Researcher: The starting design is a nanobody against a nitrogen fixation protein from Pseudomonadota.

Target: MKIGVSSQNFRTITGHAGKARRFFVYAVEGDNNFAEIDRIDLPKTESMHEANPYAPHPLDALDVLITGGCGDGFVGKMARRGVQVVRTGMTDPLEAVAYFVRGEALPPPGAEADDHDHDHHHDEGGCGCSHRA

Starting nanobody: EVQLVESGGGLVQTGGSLRLSCTASGSISDFWFMGWYRQVPGTQYELVAGIYFVGLTLYEDSVKGRFTISRDNAKNTLYLQMNSLKPEDTGMYYCAGVDFQTQESSWGQGTQVTVSS

How does it sit?

Modeller: All structures and binding outcomes here are computed rather than measured. Numbering is sequential along each chain, not an antibody scheme.

In the binder's CDR1, Trp32 lies against target Phe100, Gly103 and Glu104. In CDR2, Tyr52 also meets target Phe100, while Phe53, Val54 and Leu56 cover a patch including target Met1, Asp63 and Val64. CDR3 reaches target Gln84, Val86, Arg87, Ala105 and Leu106, and framework Lys64 forms a salt bridge with target Asp31. This design is our first baseline.

Researcher: What does Phe100Tyr/Gln103Tyr do to the binder?

Modeller: The binder's own Phe100 rests on target Gln84 and Val86, and Gln103 hydrogen-bonds to the backbone of target Leu106. Predicted affinity decreases sharply. No reliable pose emerges; losing that hydrogen bond may contribute, but the replacements cannot be separated.

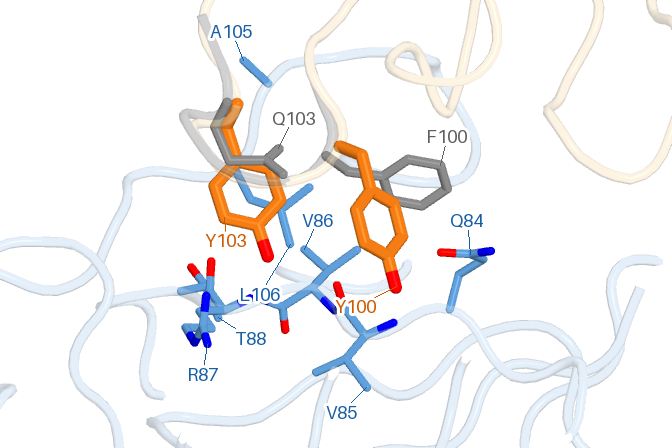
Phe100Tyr/Gln103Tyr overlaid on the baseline pose, with old side chains gray, new ones orange, and target residues including Gln84, Val86 and Leu106 blue. In every panel, a dashed line is a polar contact in that particular model; only those that persist from model to model count as bonds in the text.

Researcher: And Trp32Leu/Phe53Ile?

Modeller: Trp32 covers target Phe100, Gly103 and Glu104; Phe53 meets target Asp63, Val64 and Gln84. The pair is computed to be strongly unfavorable. Placement becomes uncertain, perhaps because the smaller aliphatic groups cover less surface than the rings.

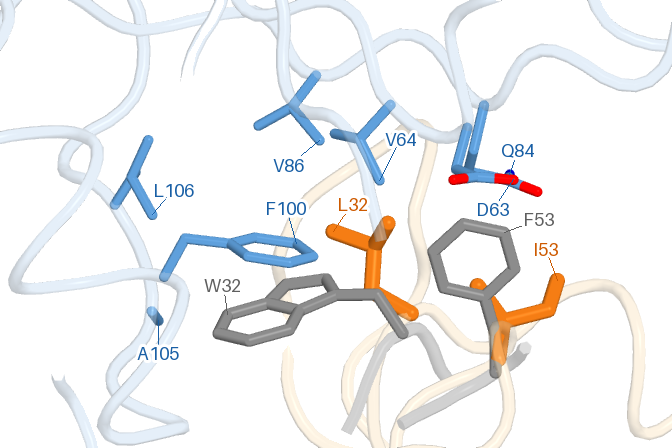
Trp32Leu/Phe53Ile beside target Asp63, Val64, Gln84 and Phe100.

Researcher: What about Leu58Ala/Val98Gly?

Modeller: Leu58 grazes target Asn32 and Val101, while Val98 sits against target Ala105. The predicted effect is strongly negative, with no dependable pose. Glycine could both remove packing and loosen CDR3.

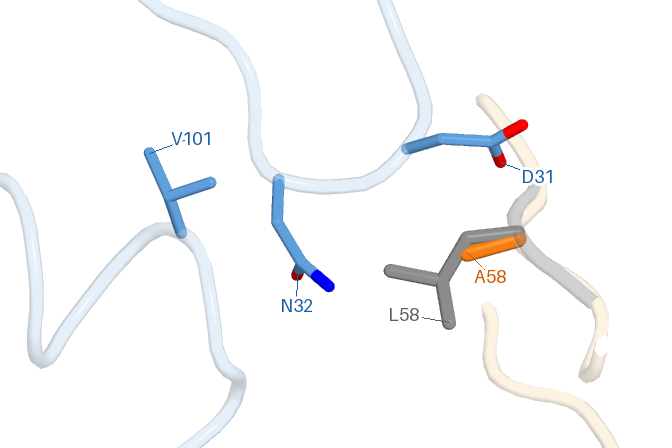
Leu58Ala overlaid on the baseline pose near target Asp31, Asn32 and Val101.

Researcher: How does Tyr52Trp/Leu58Arg/Gln103Leu fare?

Modeller: Tyr52 touches target Met1 and Phe100 and bonds to the target's Val101 backbone. Leu58 is peripheral, and Gln103 bonds to target Leu106. This variant is expected to reduce affinity greatly. Its contacts are unresolved, though leucine's side chain cannot replace glutamine's hydrogen bond.

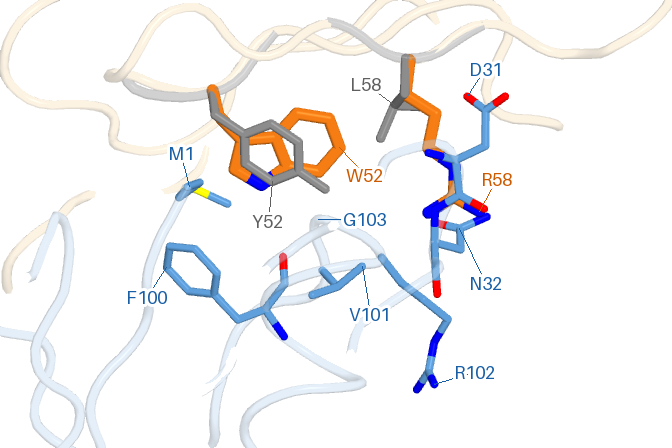
Tyr52Trp/Leu58Arg overlaid on the baseline pose near target Met1, Asn32, Phe100 and Val101.

Researcher: And Trp32Arg/Tyr52Phe/Thr57Pro/Ser105Arg?

Modeller: Trp32 and Tyr52 share target Phe100, Thr57 has no lasting contact, and Ser105 brushes target Ala105. Predicted affinity decreases. The binder is not confidently placed; a charge beside the target's phenyl ring is one possible cost.

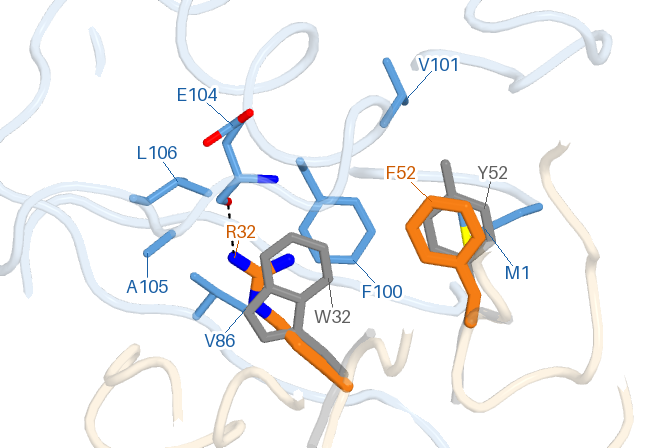
Trp32Arg/Tyr52Phe with target Met1, Phe100, Val101 and Glu104.

Researcher: What about Tyr52Gln/Tyr59Phe/Phe100Gly/Ser105Lys?

Modeller: Tyr52 contacts target Met1, Phe100 and Val101, and binder Phe100 lies on target Gln84 and Val86. Tyr59 has no stable contact, and Ser105 only skims target Ala105. Predicted affinity increases greatly, making this the baseline.

Gln52 packs against target Phe100 and bonds to its backbone, while Gly100 makes a backbone-to-backbone hydrogen bond with target Arg87. Phe59 and Lys105 make no steady contacts. Trp32 gains target Val86 and Leu106, and Val54 gains target Val64, although Phe53 loses target Asp63 and Val64 and the salt bridge disappears. Removing the ring at binder position 100 plausibly lets the backbones approach, but no replacement is isolated.

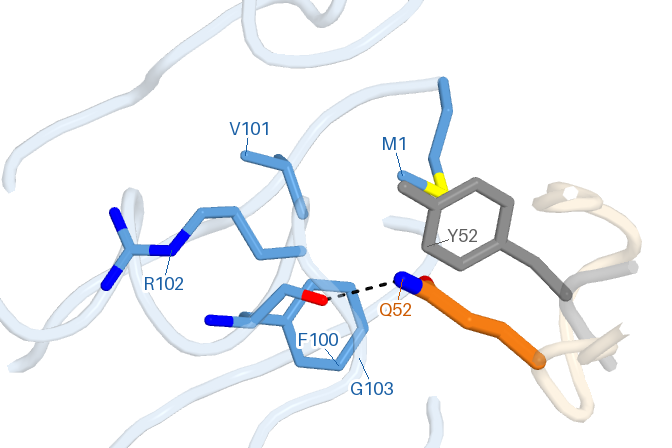
Tyr52Gln beside target Met1, Phe100 and Val101.

Researcher: What does Trp32Arg/Gln52Phe/Lys105Glu do?

Modeller: Trp32 now spans target Val86, Phe100, Gly103, Glu104 and Leu106, Gln52 bonds to target Phe100, and Lys105 has no regular partner. The combination is computed to be highly unfavorable. No clear pose results; arginine probably suits this largely nonpolar patch poorly.

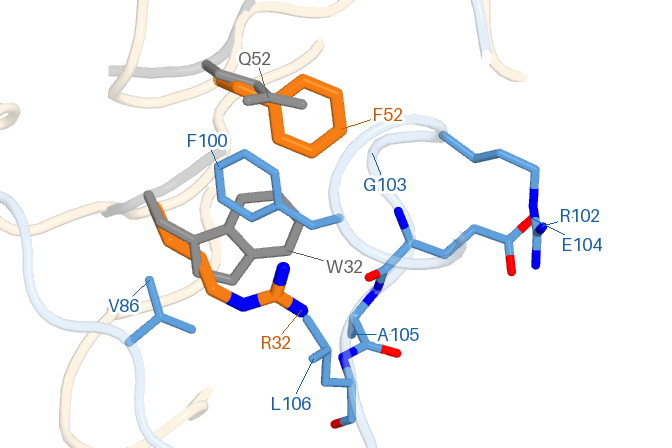
Trp32Arg/Gln52Phe overlaid on the baseline pose near target Val86, Phe100 and Leu106.

Researcher: And Gly100Lys/Thr102Arg?

Modeller: Gly100 pairs with the backbone of target Arg87, and Thr102 lightly touches target Pro108 and Pro109. Predicted affinity decreases steeply, leaving no trustworthy pose. Long, positive side chains might crowd the backbone pairing or repel that arginine.

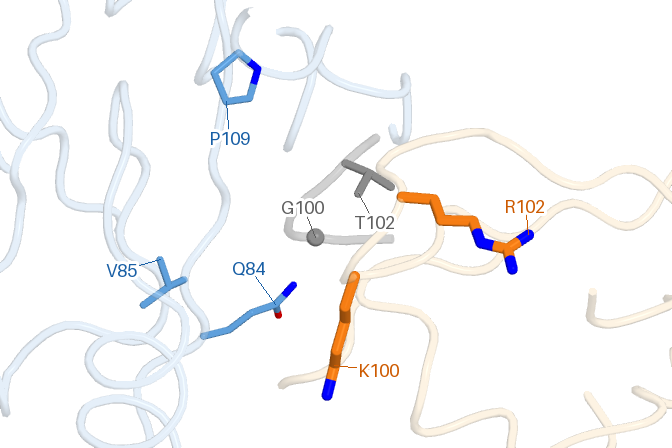
Gly100Lys/Thr102Arg with target Gln84, Val85 and Pro109.

Researcher: How about Phe33Leu/Leu56Phe/Gly100Ala?

Modeller: The old residues contact target Gly103, Met1 and Arg87, respectively. The predicted effect is positive, and this becomes the baseline. All those contacts persist, Phe56 adds target Val28, and the salt bridge returns. Alanine may steady the loop while staying small enough for backbone pairing.

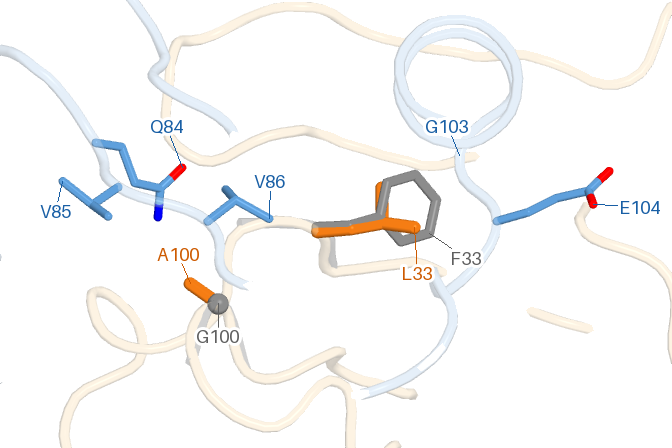
Phe33Leu/Gly100Ala near target Gln84, Val86 and Gly103.

Researcher: What happens on reverting two of those, with Leu33Phe/Phe56Leu?

Modeller: Leu33 touches target Gly103, and Phe56 touches target Met1 and Val28. The reversal is expected to enhance affinity and is carried forward. Phe33 keeps target Gly103, Leu56 keeps only target Met1, and the salt bridge goes, so the contacts do not explain the gain. However, this baseline differs from the Gly100 baseline only by Gly100Ala, which isolates alanine as favorable in the predictions.

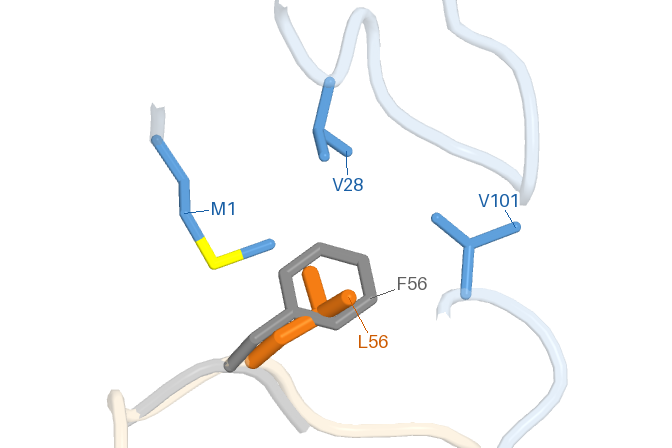
Phe56Leu beside target Met1, Val28 and Val101.

Researcher: And Trp32Tyr/Phe53Met/Val54Ile/Leu58Phe?

Modeller: Trp32 occupies the patch around target Phe100, and Phe53 meets target Gln84. Val54 lies against target Met1, Asp63 and Val64, and Leu58 against target Arg102. The predicted effect is severely negative. Without a credible pose, I can only suggest that several modest shape changes together spoil the fit.

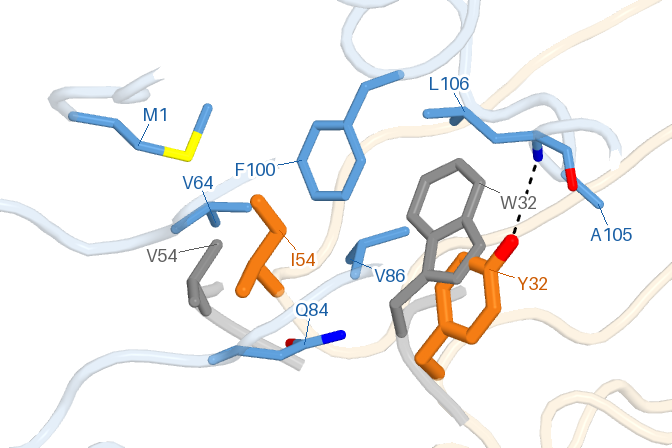
Trp32Tyr/Val54Ile with target Met1, Val64, Val86 and Phe100.

Researcher: What about Trp32Arg/Ala100Ile?

Modeller: Trp32's partners include target Val86, Phe100 and Leu106, and Ala100 holds the backbone bond to target Arg87. Predicted affinity decreases greatly, and the binder shifts. Arg32 bonds to the backbones of target Phe100 and Glu104 but loses target Val86 and Leu106. Ile100 rests on target Gln84, with the backbone pairing gone. The branched side chain may hold CDR3 away, and the new hydrogen bonds apparently cannot compensate.

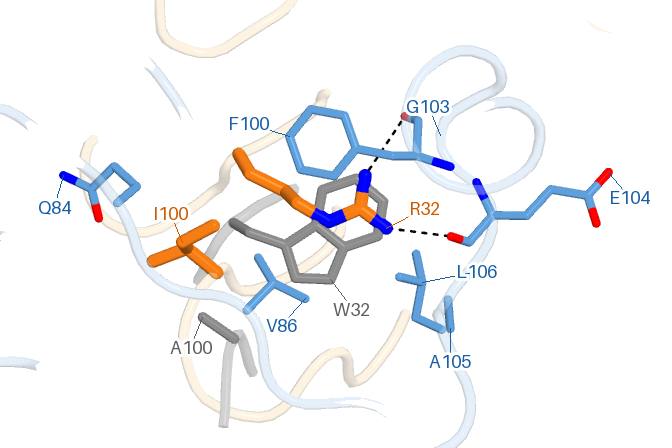
Trp32Arg/Ala100Ile among target Gln84, Val86, Phe100 and Glu104.

Researcher: How does Ser29Phe/Gln103Arg fare?

Modeller: Ser29 just reaches target Gln84. Gln103 bonds to the backbones of target Arg87 and Leu106 and lies against target Pro108. The pair is computed to be very unfavorable. Its placement is unresolved; arginine may fail to mimic an amide that both donates and accepts hydrogen bonds, or the added ring may clash.

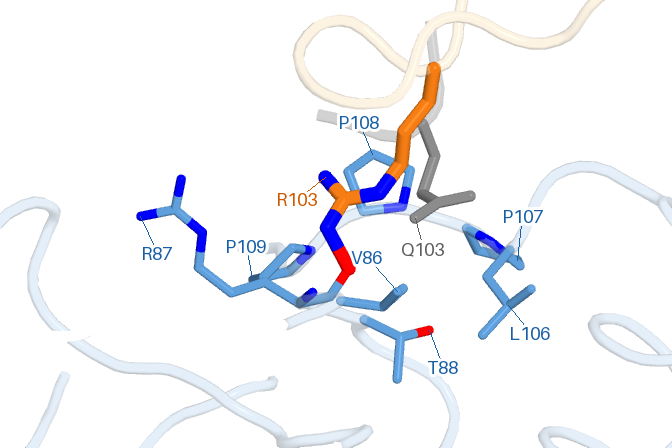
Gln103Arg beside target Arg87, Leu106 and Pro108.

Researcher: And Trp32Phe/Gln52Leu?

Modeller: Trp32 covers target Val86, Phe100, Gly103, Glu104 and Leu106, while Gln52 both touches and hydrogen-bonds to target Phe100. The variant is computed to be favorable and becomes the baseline. Phe32 retains every partner except target Glu104, and Leu52 packs against target Phe100 without the hydrogen bond. This suggests that well-fitting nonpolar groups around that ring matter more than the bond.

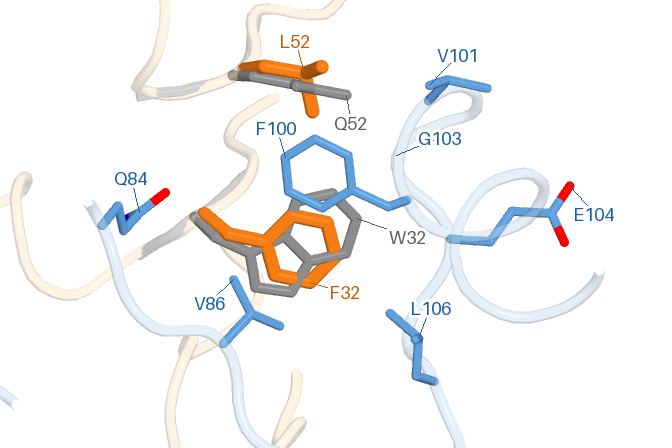
Trp32Phe/Gln52Leu with target Val86, Phe100, Gly103 and Leu106.

Researcher: What does Ala100His/Gln101Asp do?

Modeller: Ala100 touches target Val86 and pairs with target Arg87. Gln101 lies against target Val75 and hydrogen-bonds to the target's Arg87 and Val85 backbone. These replacements are expected to reduce affinity sharply, and no convincing pose remains. Aspartate might attract arginine yet be too short for glutamine's contacts, while histidine may crowd the backbones.

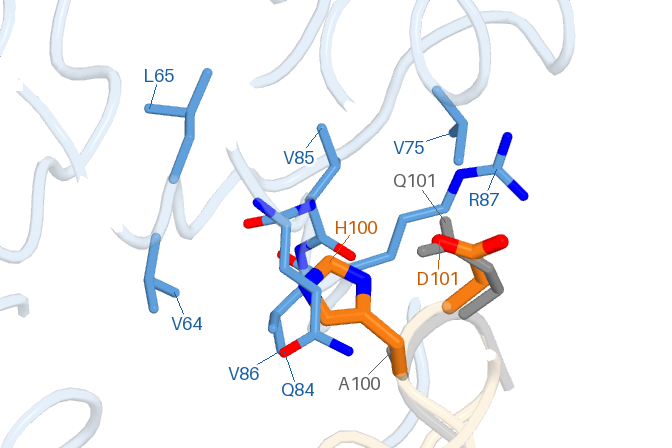
Ala100His/Gln101Asp overlaid on the baseline pose near target Val75, Val85, Val86 and Arg87.

Researcher: What about Phe32Tyr/Leu52Asn/Ala100Phe?

Modeller: Phe32 and Leu52 share target Phe100, and Ala100 sits against target Val86 and Arg87. The predicted effect is strongly negative. In a shifted pose, Tyr32 keeps target Phe100 and bonds to the target's Glu104 backbone, but loses target Val86 and Leu106. Asn52 merely grazes target Met1. Binder Phe100 meets target Gln84 without backbone pairing, as isoleucine did, again suggesting too much bulk.

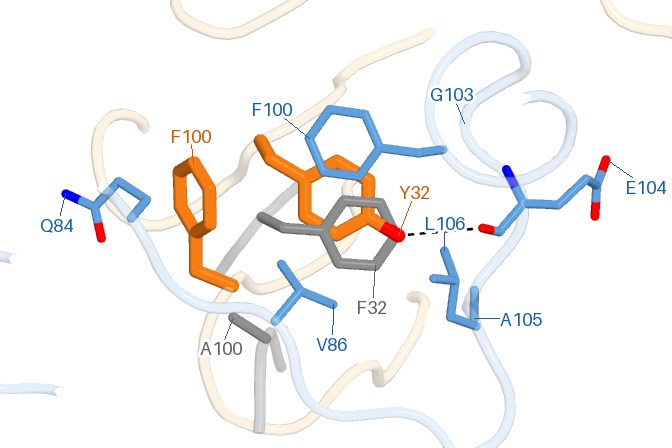
Phe32Tyr/Ala100Phe among target Gln84, Val86, Phe100 and Glu104.

Researcher: And Phe33Leu/Leu52Ile?

Modeller: Phe33 rests on target Gly103, and Leu52 on target Phe100. Predicted affinity decreases greatly, with no reliable placement. Leu33 was compatible with a defined pose earlier, so isoleucine's branching near the backbone is a suspect, though both replacements may contribute.

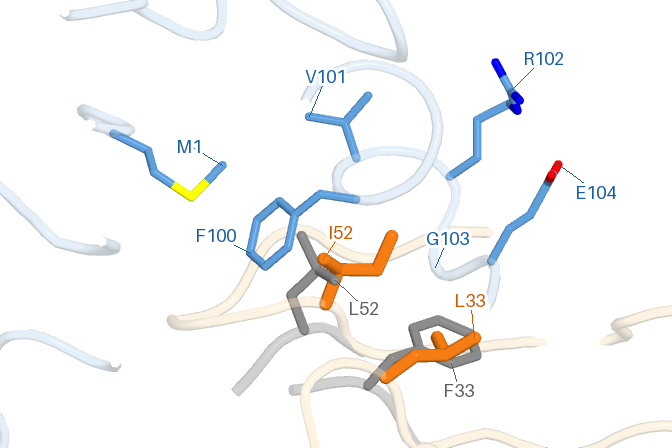
Phe33Leu/Leu52Ile overlaid on the baseline pose near target Met1, Phe100 and Gly103.

Researcher: Which design is best overall?

Modeller: The baseline carrying Trp32Phe/Tyr52Leu/Tyr59Phe/Phe100Ala/Ser105Lys relative to the start. Its predicted affinity is far higher, and its interface is confidently modelled.

Final nanobody: EVQLVESGGGLVQTGGSLRLSCTASGSISDFFFMGWYRQVPGTQYELVAGILFVGLTLFEDSVKGRFTISRDNAKNTLYLQMNSLKPEDTGMYYCAGVDAQTQEKSWGQGTQVTVSS

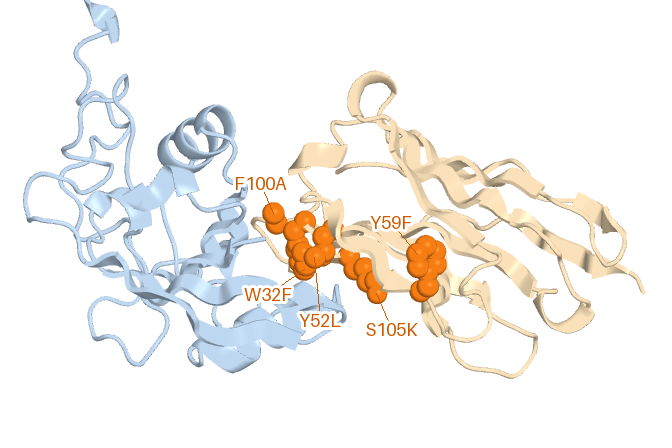
The whole final complex, with the target pale blue, the binder pale orange, and side chains differing from the start as orange spheres.

Researcher: What does this target want from a binder?

Modeller: The predictions favor a CDR3 that pairs with the backbone of target Arg87. That calls for a small residue at binder position 100, with alanine ahead of glycine. Binder Gln101 and Gln103 add hydrogen bonds to target Val85, Arg87 and Leu106.

They also favor nonpolar packing around target Phe100, best supplied here by binder Phe32 and Leu52 together, with the ring reaching target Val86 and Leu106. Binder Phe33, Phe53, Val54, Leu56, Leu58 and Val98 provide the surrounding hydrophobic contacts. Binder Phe59 and Lys105 are carried along without evidence of their own benefit.

The predictions argue against bulk at binder position 100, arginine, leucine or tyrosine at 32, and replacing either CDR3 glutamine, although these warnings come from combined replacements. Extra hydrogen bonds or a salt bridge do not by themselves signal higher predicted affinity; keeping the backbone pairing and the nonpolar fit together appears to matter more.